Interviewer: The target is a Sel1 repeat family protein from Pseudidiomarina donghaiensis.

Target sequence: MAEFYFQQAITNDDLASLKAYIEWLDYYVDTTHAKAFPYVLRAAKKNDPKSMGRMSDHYLKGIGTAVNYGAARDWAARAISAGLEDAENELVLALLMSTPPSSTHWYSYTQNTRGGKLYTASSANYGPMNLSGRRIQYVLNLTKYGSIQTQHYDDIIFPREYTNFVTAYKVDCSQRELQEIGYLLLNGDKLVYEALESGRWGWGKPDSTSTTSRLLQRICN

Starting nanobody sequence: EVQLLESGGGLVQPGGSLRLSCAASGRTDIILAQGWFRQAPGKGREFVATIVVSNGLMYYGDSVKGRFTISRDNSKNTAYLQMNSLRAEDTAVYYCAALVSYSGKINRAKDYDYWGQGTQVTVSS

Predicted structure:
């Protein structure tokens, strides 16, 4: 049964056969998902948005390929343009991993009331992209603290320690609105937690005295 | 362990203005967003406005956009709702609320964990 599907995938090179083979490889052959890489690549080249998003994940994590944050970014952006909104998470991670907090590319633009310094980096931005009637830039805000911080969380006590707090935004400069995608906690350059959820709170306008108003001033113009 | 103390309600003529205040105390470091819902007699709680503490993004219900302005003084842990061009349909009890769960939705009353006592706003000639 499985060998028959292999033969169809190889011979016809059609999208449905490729996707069936990928599922079989993942479930029965290789739970690391590395062996599926060349077939995911073929499906992504046939403009399948989910396969595009998965290509980004392969390059982010080095699954069946070497880690490549540039390729991860580019495949995530293609997936987003093809309508896969969840690929925004992979885009954010690719931007952060290519410009970790220790990078000299981060430039301070303000400070918050808790003593955190706020930074942007053009290498941690992506866009513009035309999506859903908006011209969108992806922007990371890095907040650095001089001491270890501890996060409280929901109903579950997870004392997460971090020194760097990253907030990910979609920015619409023409409307001067932002949409938060989520946040990431890092200890130095090490990712310790992610809470990414595309479109979580919708589009909002920054209060004129807010840090996001200052972020817009830096990004838009 | 967050307490919300509201003030600023009252009686006002149509077209008039009021400013509501909501001072947070206790464990204010866990507050992600602070805002208002309102409840008119015989209706459910309607989203009015909220402001995200960490980044200052402001969100408004459709019925109040352009007329109401939310703000927050983070040093005082106090949110303000400036209500302009008031109409009879704005008559309601206004409840300050604080969101502390990152999985919560900004405009969904059931996701807010802490609530003020409510303040009456009456718009009448």
């Amino acid at each position: 049964m499985a060998e028959f599907y292999f033969q169809q995938a190889i011979t016809n090179d059609d999208l449905a056969s490729l996707k069936a083979y990928i599922e079989w490889l993942d479930y029965y052959v290789d739970t690391t998902h590395a062996k599926a890489f060349p077939y995911v690549l073929r499906a992504a080249k046939k403009n399948d948005p989910k396969s595009m998003g998965r290509m980004s994940d392969h390059y982010l994590k080095g699954i069946g390929t070497a880690v490549n944050y540039g390729a991860a970014r580019d495949w995530a952006a293609r997936a987003i343009s093809a309508g896969l909104e969840d690929a925004e998470n992979e885009l954010v991670l690719a931007l952060l991993m290519s410009t970790p907090p220790s990078s000299t590319h981060w430039y301070s633009y303000t400070q918050n009331t808790r003593g955190g310094k706020l930074y942007t980096a053009s290498s941690a931005n992506y866009g513009p992209m035309n999506l859903s009637g908006r011209r969108i830039q992806y922007v990371l805000n890095l907040t650095k603290y001089g001491s270890i911080q501890t996060q409280h969380y929901d109903d579950i006590i997870f004392p997460r320690e971090y020194t760097n707090f990253v907030t990910a935004y979609k920015v619409d400069c023409s409307q001067r609105e932002l949409q938060e995608i989520g946040y990431l906690l890092l200890n130095g350059d090490k990712l310790v937690y992610e809470a990414l959820e595309s479109g979580r709170w919708g589009w909002g306008k920054p209060d004129s005295t807010s840090t996001t108003s200052r972020l817009l001033q830096r990004i838009c113009n | 362990e967050v307490q919300l103390l509201e003030s600023g309600g009252g009686l006002v003529q149509p077209g008039g203005s009021l400013r509501l205040s909501c001072a947070a105390s206790g464990r204010t470091d866990i507050i992600l967003a602070q805002g208002w819902f309102r409840q008119a007699p015989g209706k459910g709680r309607e989203f009015v406005a909220t402001i995200v503490v960490s980044n200052g993004l402001m969100y408004y219900g459709d019925s109040v956009k352009g007329r109401f302005t939310i703000s927050r003084d983070n040093s005082k842990n106090t949110a303000y709702l400036q209500m302009n061009s008031l109409r009879a349909e704005d008559t309601a009890v206004y409840y300050c609320a604080a969101l502390v769960s990152y999985s919560g939705k900004i405009n969904r009353a059931k996701d807010y964990d802490y609530w003020g006592q409510g303040t009456q706003v009456t718009v009448s000639s």

Designer: Every structure and binding effect discussed here is computed, not measured.

Interviewer: If the binder carried p.Arg27His, would its predicted binding get stronger?

Designer: No, it would stay about the same, so the starting sequence remains the working design. The binder's Arg27, in CDR1, only grazes the target's His152, and histidine finds no lasting partner. There seems little to lose at this position.

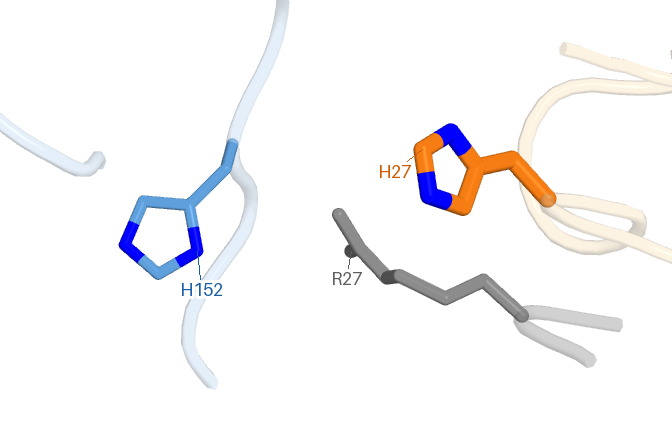
The p.Arg27His change near target His152, with the old side chain gray, the new one orange and target residues blue. Here and below, any dashes link polar atoms that lie close in one sampled model; the text counts only contacts that most of the models share.

Interviewer: After p.Met58Tyr and p.Ser103His, does predicted binding go down?

Designer: No, it stays level, and neither is kept. In CDR2, the binder's Met58 makes a backbone-to-backbone hydrogen bond with target Lys205 and rests against Asp207. Tyrosine preserves both and adds packing against the target's Lys205 and Pro206. In CDR3, His103 hydrogen-bonds to target Glu197 and Arg200, where serine had no stable contact. Binder Asn55 stops packing against target Thr212, and the added contacts bring no net benefit.

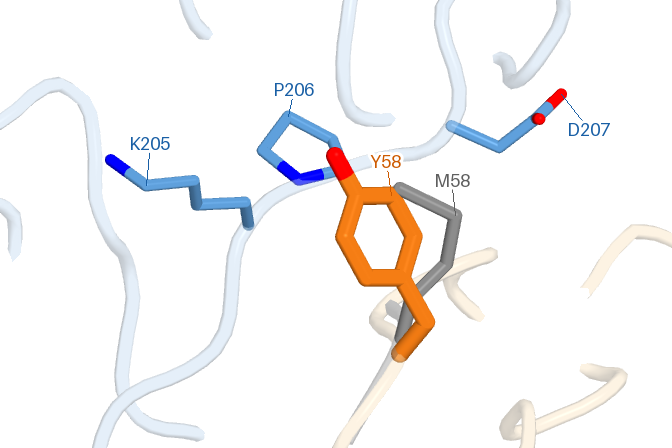
The p.Met58Tyr change with target Lys205, Pro206 and Asp207.

Interviewer: Is the design with p.Tyr102Arg and p.Ser103Asp a poorer binder than the working design?

Designer: No, it is predicted to be equivalent, and is set aside. The binder's Tyr102, in CDR3, hydrogen-bonds to target Glu180 and lies against Tyr183, Ala195, Arg200 and Trp201. Arginine retains the Tyr183 contact, forms a salt bridge with Glu180 and makes a backbone hydrogen bond to Arg200. Binder residue 103 stays unengaged, while Asn55 and Tyr59 lose hydrogen bonds to the target. The charge pairing may just offset these losses.

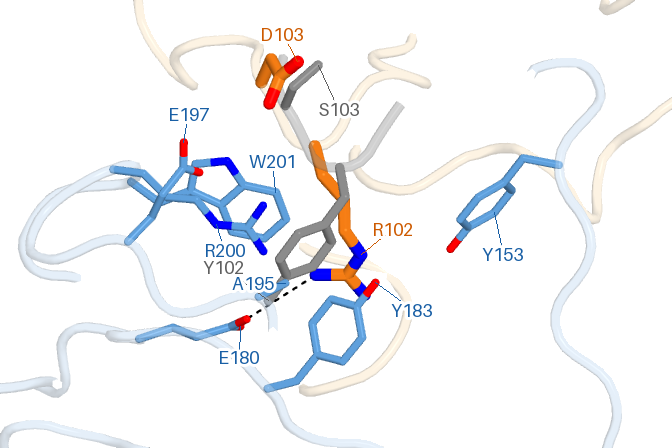
The p.Tyr102Arg and p.Ser103Asp changes with target residues including Glu180, Tyr183, Arg200 and Trp201.

Interviewer: Does the design with p.Met58Thr and p.Ile106Leu outperform the working design?

Designer: It does in predicted binding, and both changes carry forward. Binder Thr58 keeps methionine's contacts with target Lys205 and Asp207 and adds a hydrogen bond to the Lys205 backbone, which suits a short side chain bearing a hydroxyl. In CDR3, Leu106 sits against target Trp201 as isoleucine did. Binder Ile51 now meets target Asp207, though binder Asn55 loses its packing on Thr212, and binder Tyr102 its bond to Glu180. Either change could be responsible for the gain.

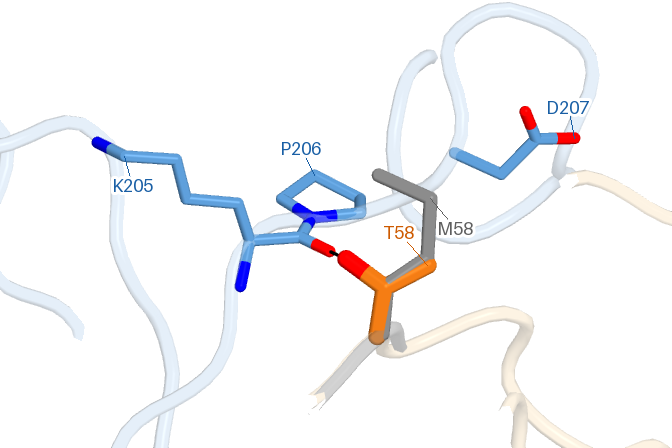
The p.Met58Thr change with target Lys205, Pro206 and Asp207.

Interviewer: Is binding gained or reduced with p.Asp29Leu and p.Asn55Phe?

Designer: Sharply reduced, by prediction, so both are dropped. The binder's Asn55, in CDR2, lies against target Tyr169 and hydrogen-bonds to Glu180 and, through backbone, Thr212. Phenylalanine adds packing against the target's Phe165 and Thr167, but offers Glu180 a nonpolar ring in place of a hydrogen bond, which is plausibly costly. Binder Leu29 brushes target Arg114, where aspartate had no steady partner. Binder Asn74 also reaches target Thr113, and binder Ile51 leaves Asp207.

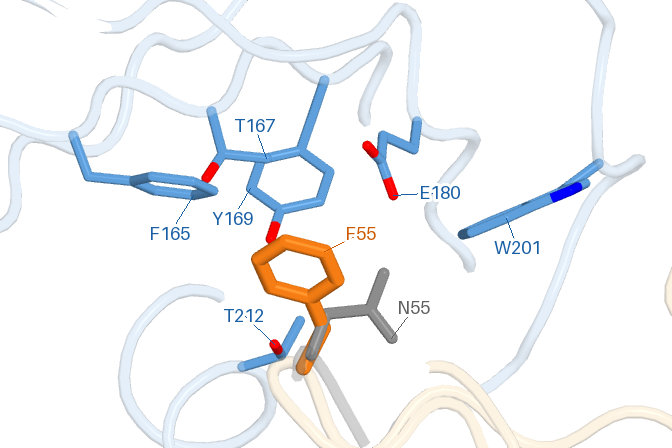
The p.Asn55Phe change with target residues including Phe165, Thr167, Tyr169 and Glu180.

Interviewer: If the binder carried p.Thr58Glu and p.Tyr102Lys, would its predicted binding get stronger?

Designer: No, it would weaken greatly, and the working design stands. This binder cannot be placed reliably, so its contacts are unknown. Glutamate would put negative charge beside target Asp207, and lysine would remove the ring that lies against target Tyr183, Arg200 and Trp201. Either might hurt.

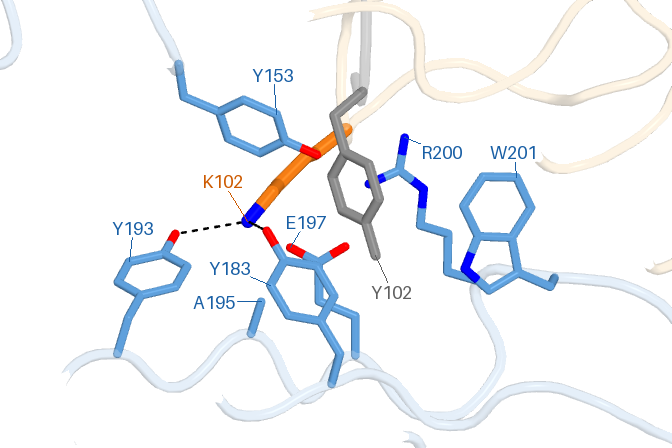
The p.Tyr102Lys change with target residues including Tyr183, Arg200 and Trp201.

Interviewer: After p.Asp29Phe, does predicted binding go down?

Designer: No, it holds level, and the change is not kept. The binder's Asp29, in CDR1, has no persistent contact, and even a large ring only skims target Gln151. The position appears peripheral.

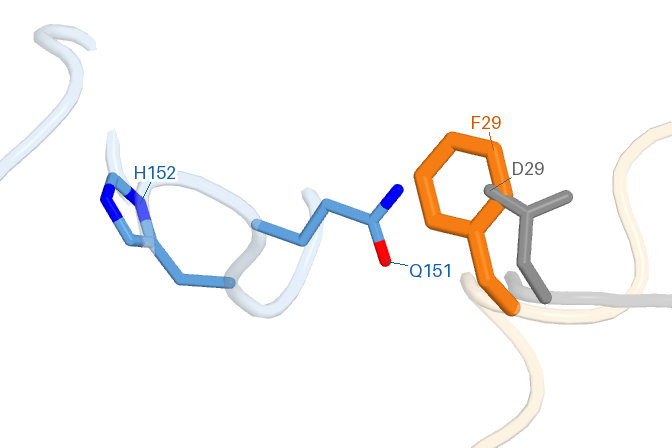
The p.Asp29Phe change with target Gln151 and His152.

Interviewer: Is the design with p.Leu57Tyr and p.Tyr102Trp a poorer binder than the working design?

Designer: Yes, it is predicted to be far poorer, and is discarded. The binder's Leu57, in CDR2, nestles against target Leu178 and Pro206, while its Tyr102 lies against target Tyr183, Arg200 and Trp201. Both replacements are bulkier and might crowd those sites, but no trustworthy bound structure emerges to show it.

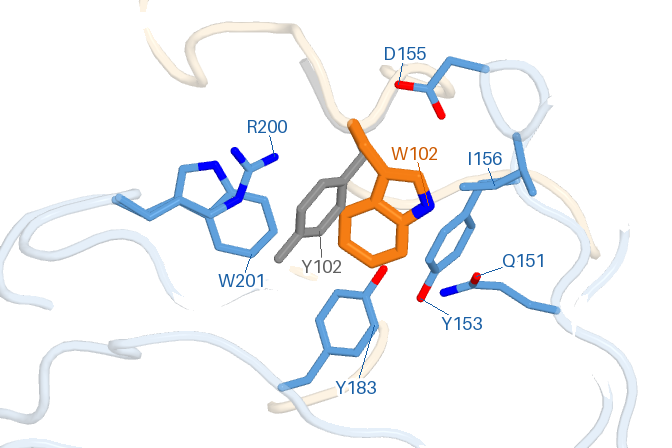
The p.Tyr102Trp change laid onto the earlier design's pose, with target residues including Tyr153, Tyr183, Arg200 and Trp201.

Interviewer: Is it fair to say that the design with p.Tyr59Phe and p.Tyr102Lys outperforms the working design?

Designer: No, predicted binding is on par, so neither carries forward. In CDR2, binder Phe59 loses tyrosine's hydrogen bond to the target's Trp201 backbone but still covers Trp201, Trp203 and Gly204. Binder Lys102 gives up tyrosine's packing and scarcely reaches target Arg200. The contacts don't explain why this costs so little. Tolerance of lysine here casts suspicion on p.Thr58Glu in the earlier pairing, without proving it responsible.

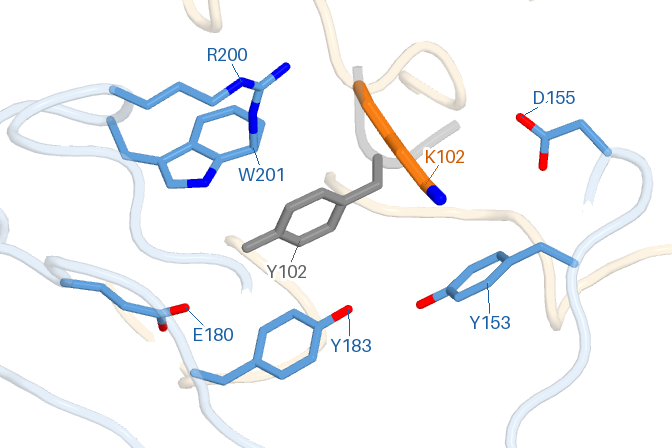
The p.Tyr102Lys change with target residues including Glu180, Tyr183 and Arg200.

Interviewer: Is binding gained or reduced with p.Leu32Val and p.Gly56Val?

Designer: Modelled binding is greatly reduced, and both are rejected. The binder's Leu32, in CDR1, has no regular contact, whereas its Gly56, in CDR2, pairs backbone to backbone with target Asp207. Glycine permits backbone shapes and close approaches that branched valine resists. That is a plausible cause, but the new binding arrangement is uncertain and the changes come together.

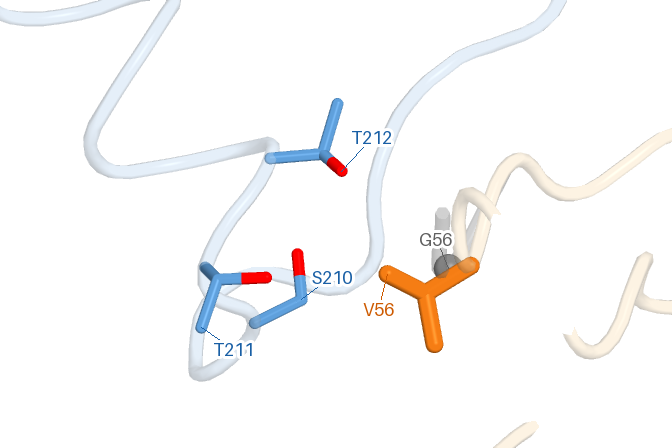
The p.Gly56Val change with target Ser210, Thr211 and Thr212.

Interviewer: If the binder carried p.Asn55Ser and p.Tyr59Asn, would its predicted binding get stronger?

Designer: No, it would be much weaker, so the working design stays. There is no dependable model of the new contacts. Serine may be too short to reach target Glu180 as the binder's Asn55 does, and asparagine at 59 removes the ring covering target Trp201, Trp203 and Gly204.

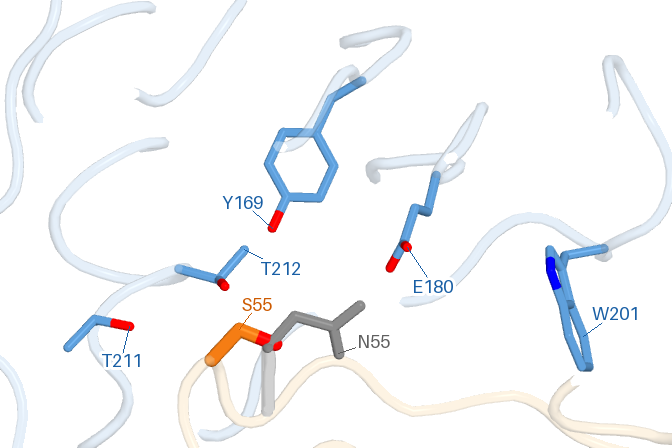
The p.Asn55Ser change with target residues including Tyr169, Glu180 and Thr212.

Interviewer: After p.Asn55Phe alone, does predicted binding go down?

Designer: Yes, steeply, and it is dropped. This change is therefore damaging without p.Asp29Leu. The binder has no convincing placement this time, but I infer that the site by target Tyr169, Glu180 and Thr212 prefers asparagine's compact, hydrogen-bonding amide to a large nonpolar ring.

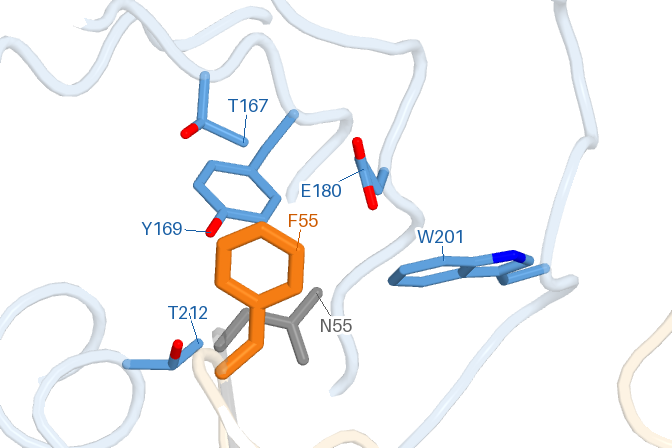
The p.Asn55Phe change with target residues including Tyr169, Glu180 and Thr212.

Interviewer: Is the design with p.Leu57Pro and p.Val100Ile a poorer binder than the working design?

Designer: Yes, much poorer in the prediction, and neither is kept. Its position on the target is unresolved. Proline could sacrifice leucine's fit against target Leu178 and Pro206 and distort the binder's backbone between Gly56 and Thr58, which both hydrogen-bond to the target. Binder Val100, in CDR3, only grazes target Asp154, though its change cannot be cleared.

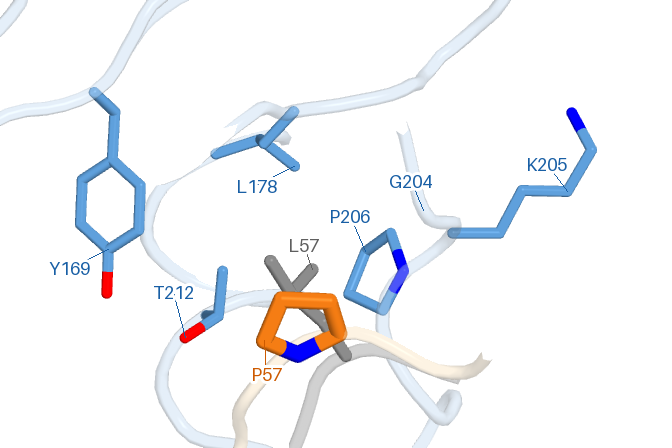
The p.Leu57Pro change laid onto the earlier design's pose, with target residues including Leu178, Lys205 and Pro206.

Interviewer: Does the design with p.Leu32Ile and p.Tyr102Arg outperform the working design?

Designer: Yes, it is predicted to bind better and becomes the working design. Binder Ile32 settles against target Trp201, which leucine did not steadily reach. Binder Arg102 keeps tyrosine's packing against target Tyr183 and Trp201 and its backbone hydrogen bond to Arg200. It adds a salt bridge with target Glu180, although it sits near Arg200's like charge. Arginine brought no gain alongside p.Ser103Asp earlier, so the benefit may come from Ile32 or depend on the surrounding residues.

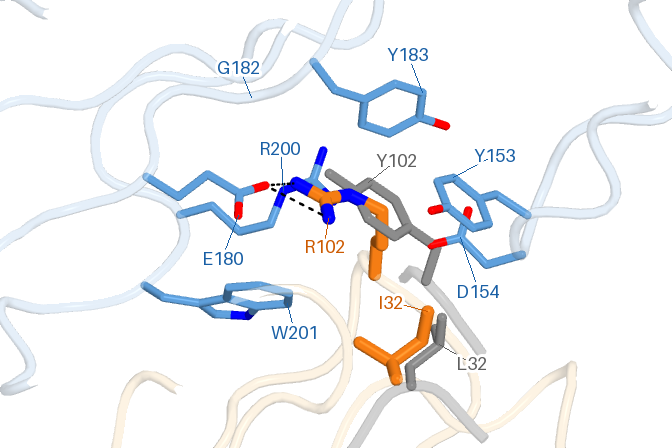
The p.Tyr102Arg and p.Leu32Ile changes with target residues including Glu180, Tyr183, Arg200 and Trp201.

Interviewer: Is binding gained or reduced with p.Ser54Arg?

Designer: Gained, by prediction, and the change is kept. The binder's Ser54, in CDR2, hardly reaches target Glu180. The longer arginine forms a salt bridge with it and leans against target Phe165, while binder Arg102 gains a salt bridge with target Glu197. This single change earns the credit, probably because its reach and charge suit an acidic patch with an aromatic neighbor.

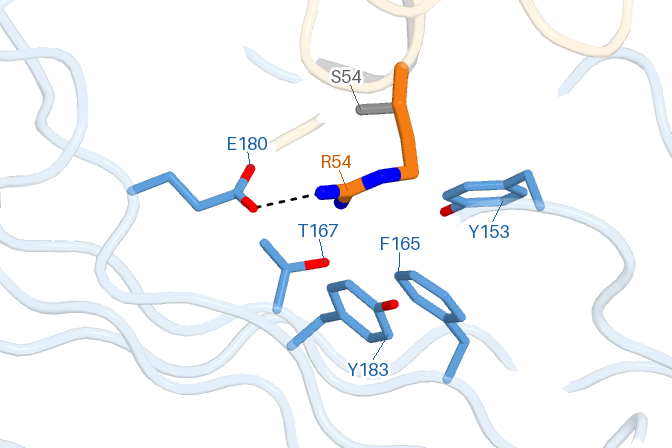
The p.Ser54Arg change with target residues including Phe165 and Glu180.

Interviewer: If the binder carried p.Lys105Tyr, would its predicted binding get stronger?

Designer: No, it would stay about the same, so lysine remains. The binder's Lys105, in CDR3, has no settled contact. Tyrosine rests against target Arg200, and binder Ile32 and Arg102 pick up target Tyr153, but the extra packing yields no clear advantage.

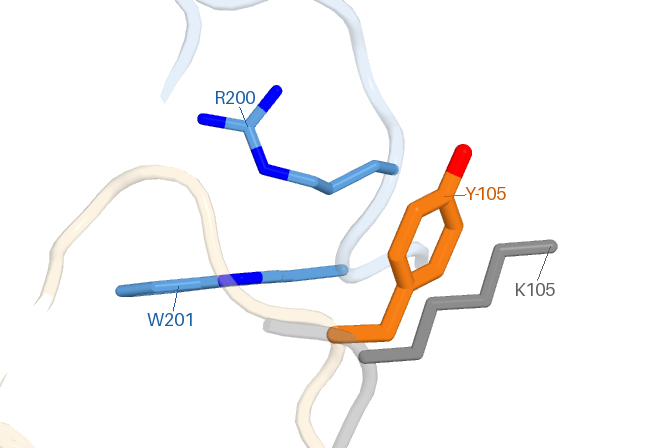
The p.Lys105Tyr change with target Arg200 and Trp201.

Interviewer: Which design is best overall?

Designer: The one carrying p.Leu32Ile, p.Ser54Arg, p.Met58Thr, p.Tyr102Arg and p.Ile106Leu. It is predicted to bind far better than the start, and its interface is modelled with confidence.

Final sequence: EVQLLESGGGLVQPGGSLRLSCAASGRTDIIIAQGWFRQAPGKGREFVATIVVRNGLTYYGDSVKGRFTISRDNSKNTAYLQMNSLRAEDTAVYYCAALVSRSGKLNRAKDYDYWGQGTQVTVSS

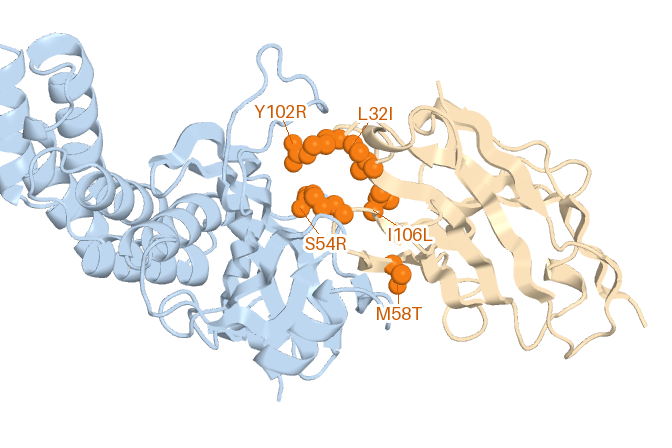
The whole final complex, with the target pale blue, the binder pale orange and side chains that differ from the start as orange spheres.

Interviewer: What does this target want from a binder?

Designer: The predictions favor a CDR2 that pairs its backbone with the target's Lys205 and Asp207, using glycine at 56 and threonine at 58, with Leu57 between them against target Leu178 and Pro206. They favor aliphatic side chains at binder positions 32, 52 and 106 around target Trp201, which also hydrogen-bonds to the backbone of binder Gly104. Position 59 appears to want an aromatic ring over target Trp203 and Gly204.

They also favor long, positive side chains facing the target's acids. In the final design, binder Arg54 pairs with target Glu180, and binder Arg102 with target Asp154 and Glu197, while the binder's small, polar Asn55 hydrogen-bonds to Glu180.

The clearest thing to avoid is phenylalanine at 55. Serine at 55, valine at 56, proline or tyrosine at 57, glutamate at 58, asparagine at 59 and tryptophan at 102 are suspect, though each appears only with another change. The changes tried at 27, 29, 103 and 105 bring no predicted gain, even where they add contacts.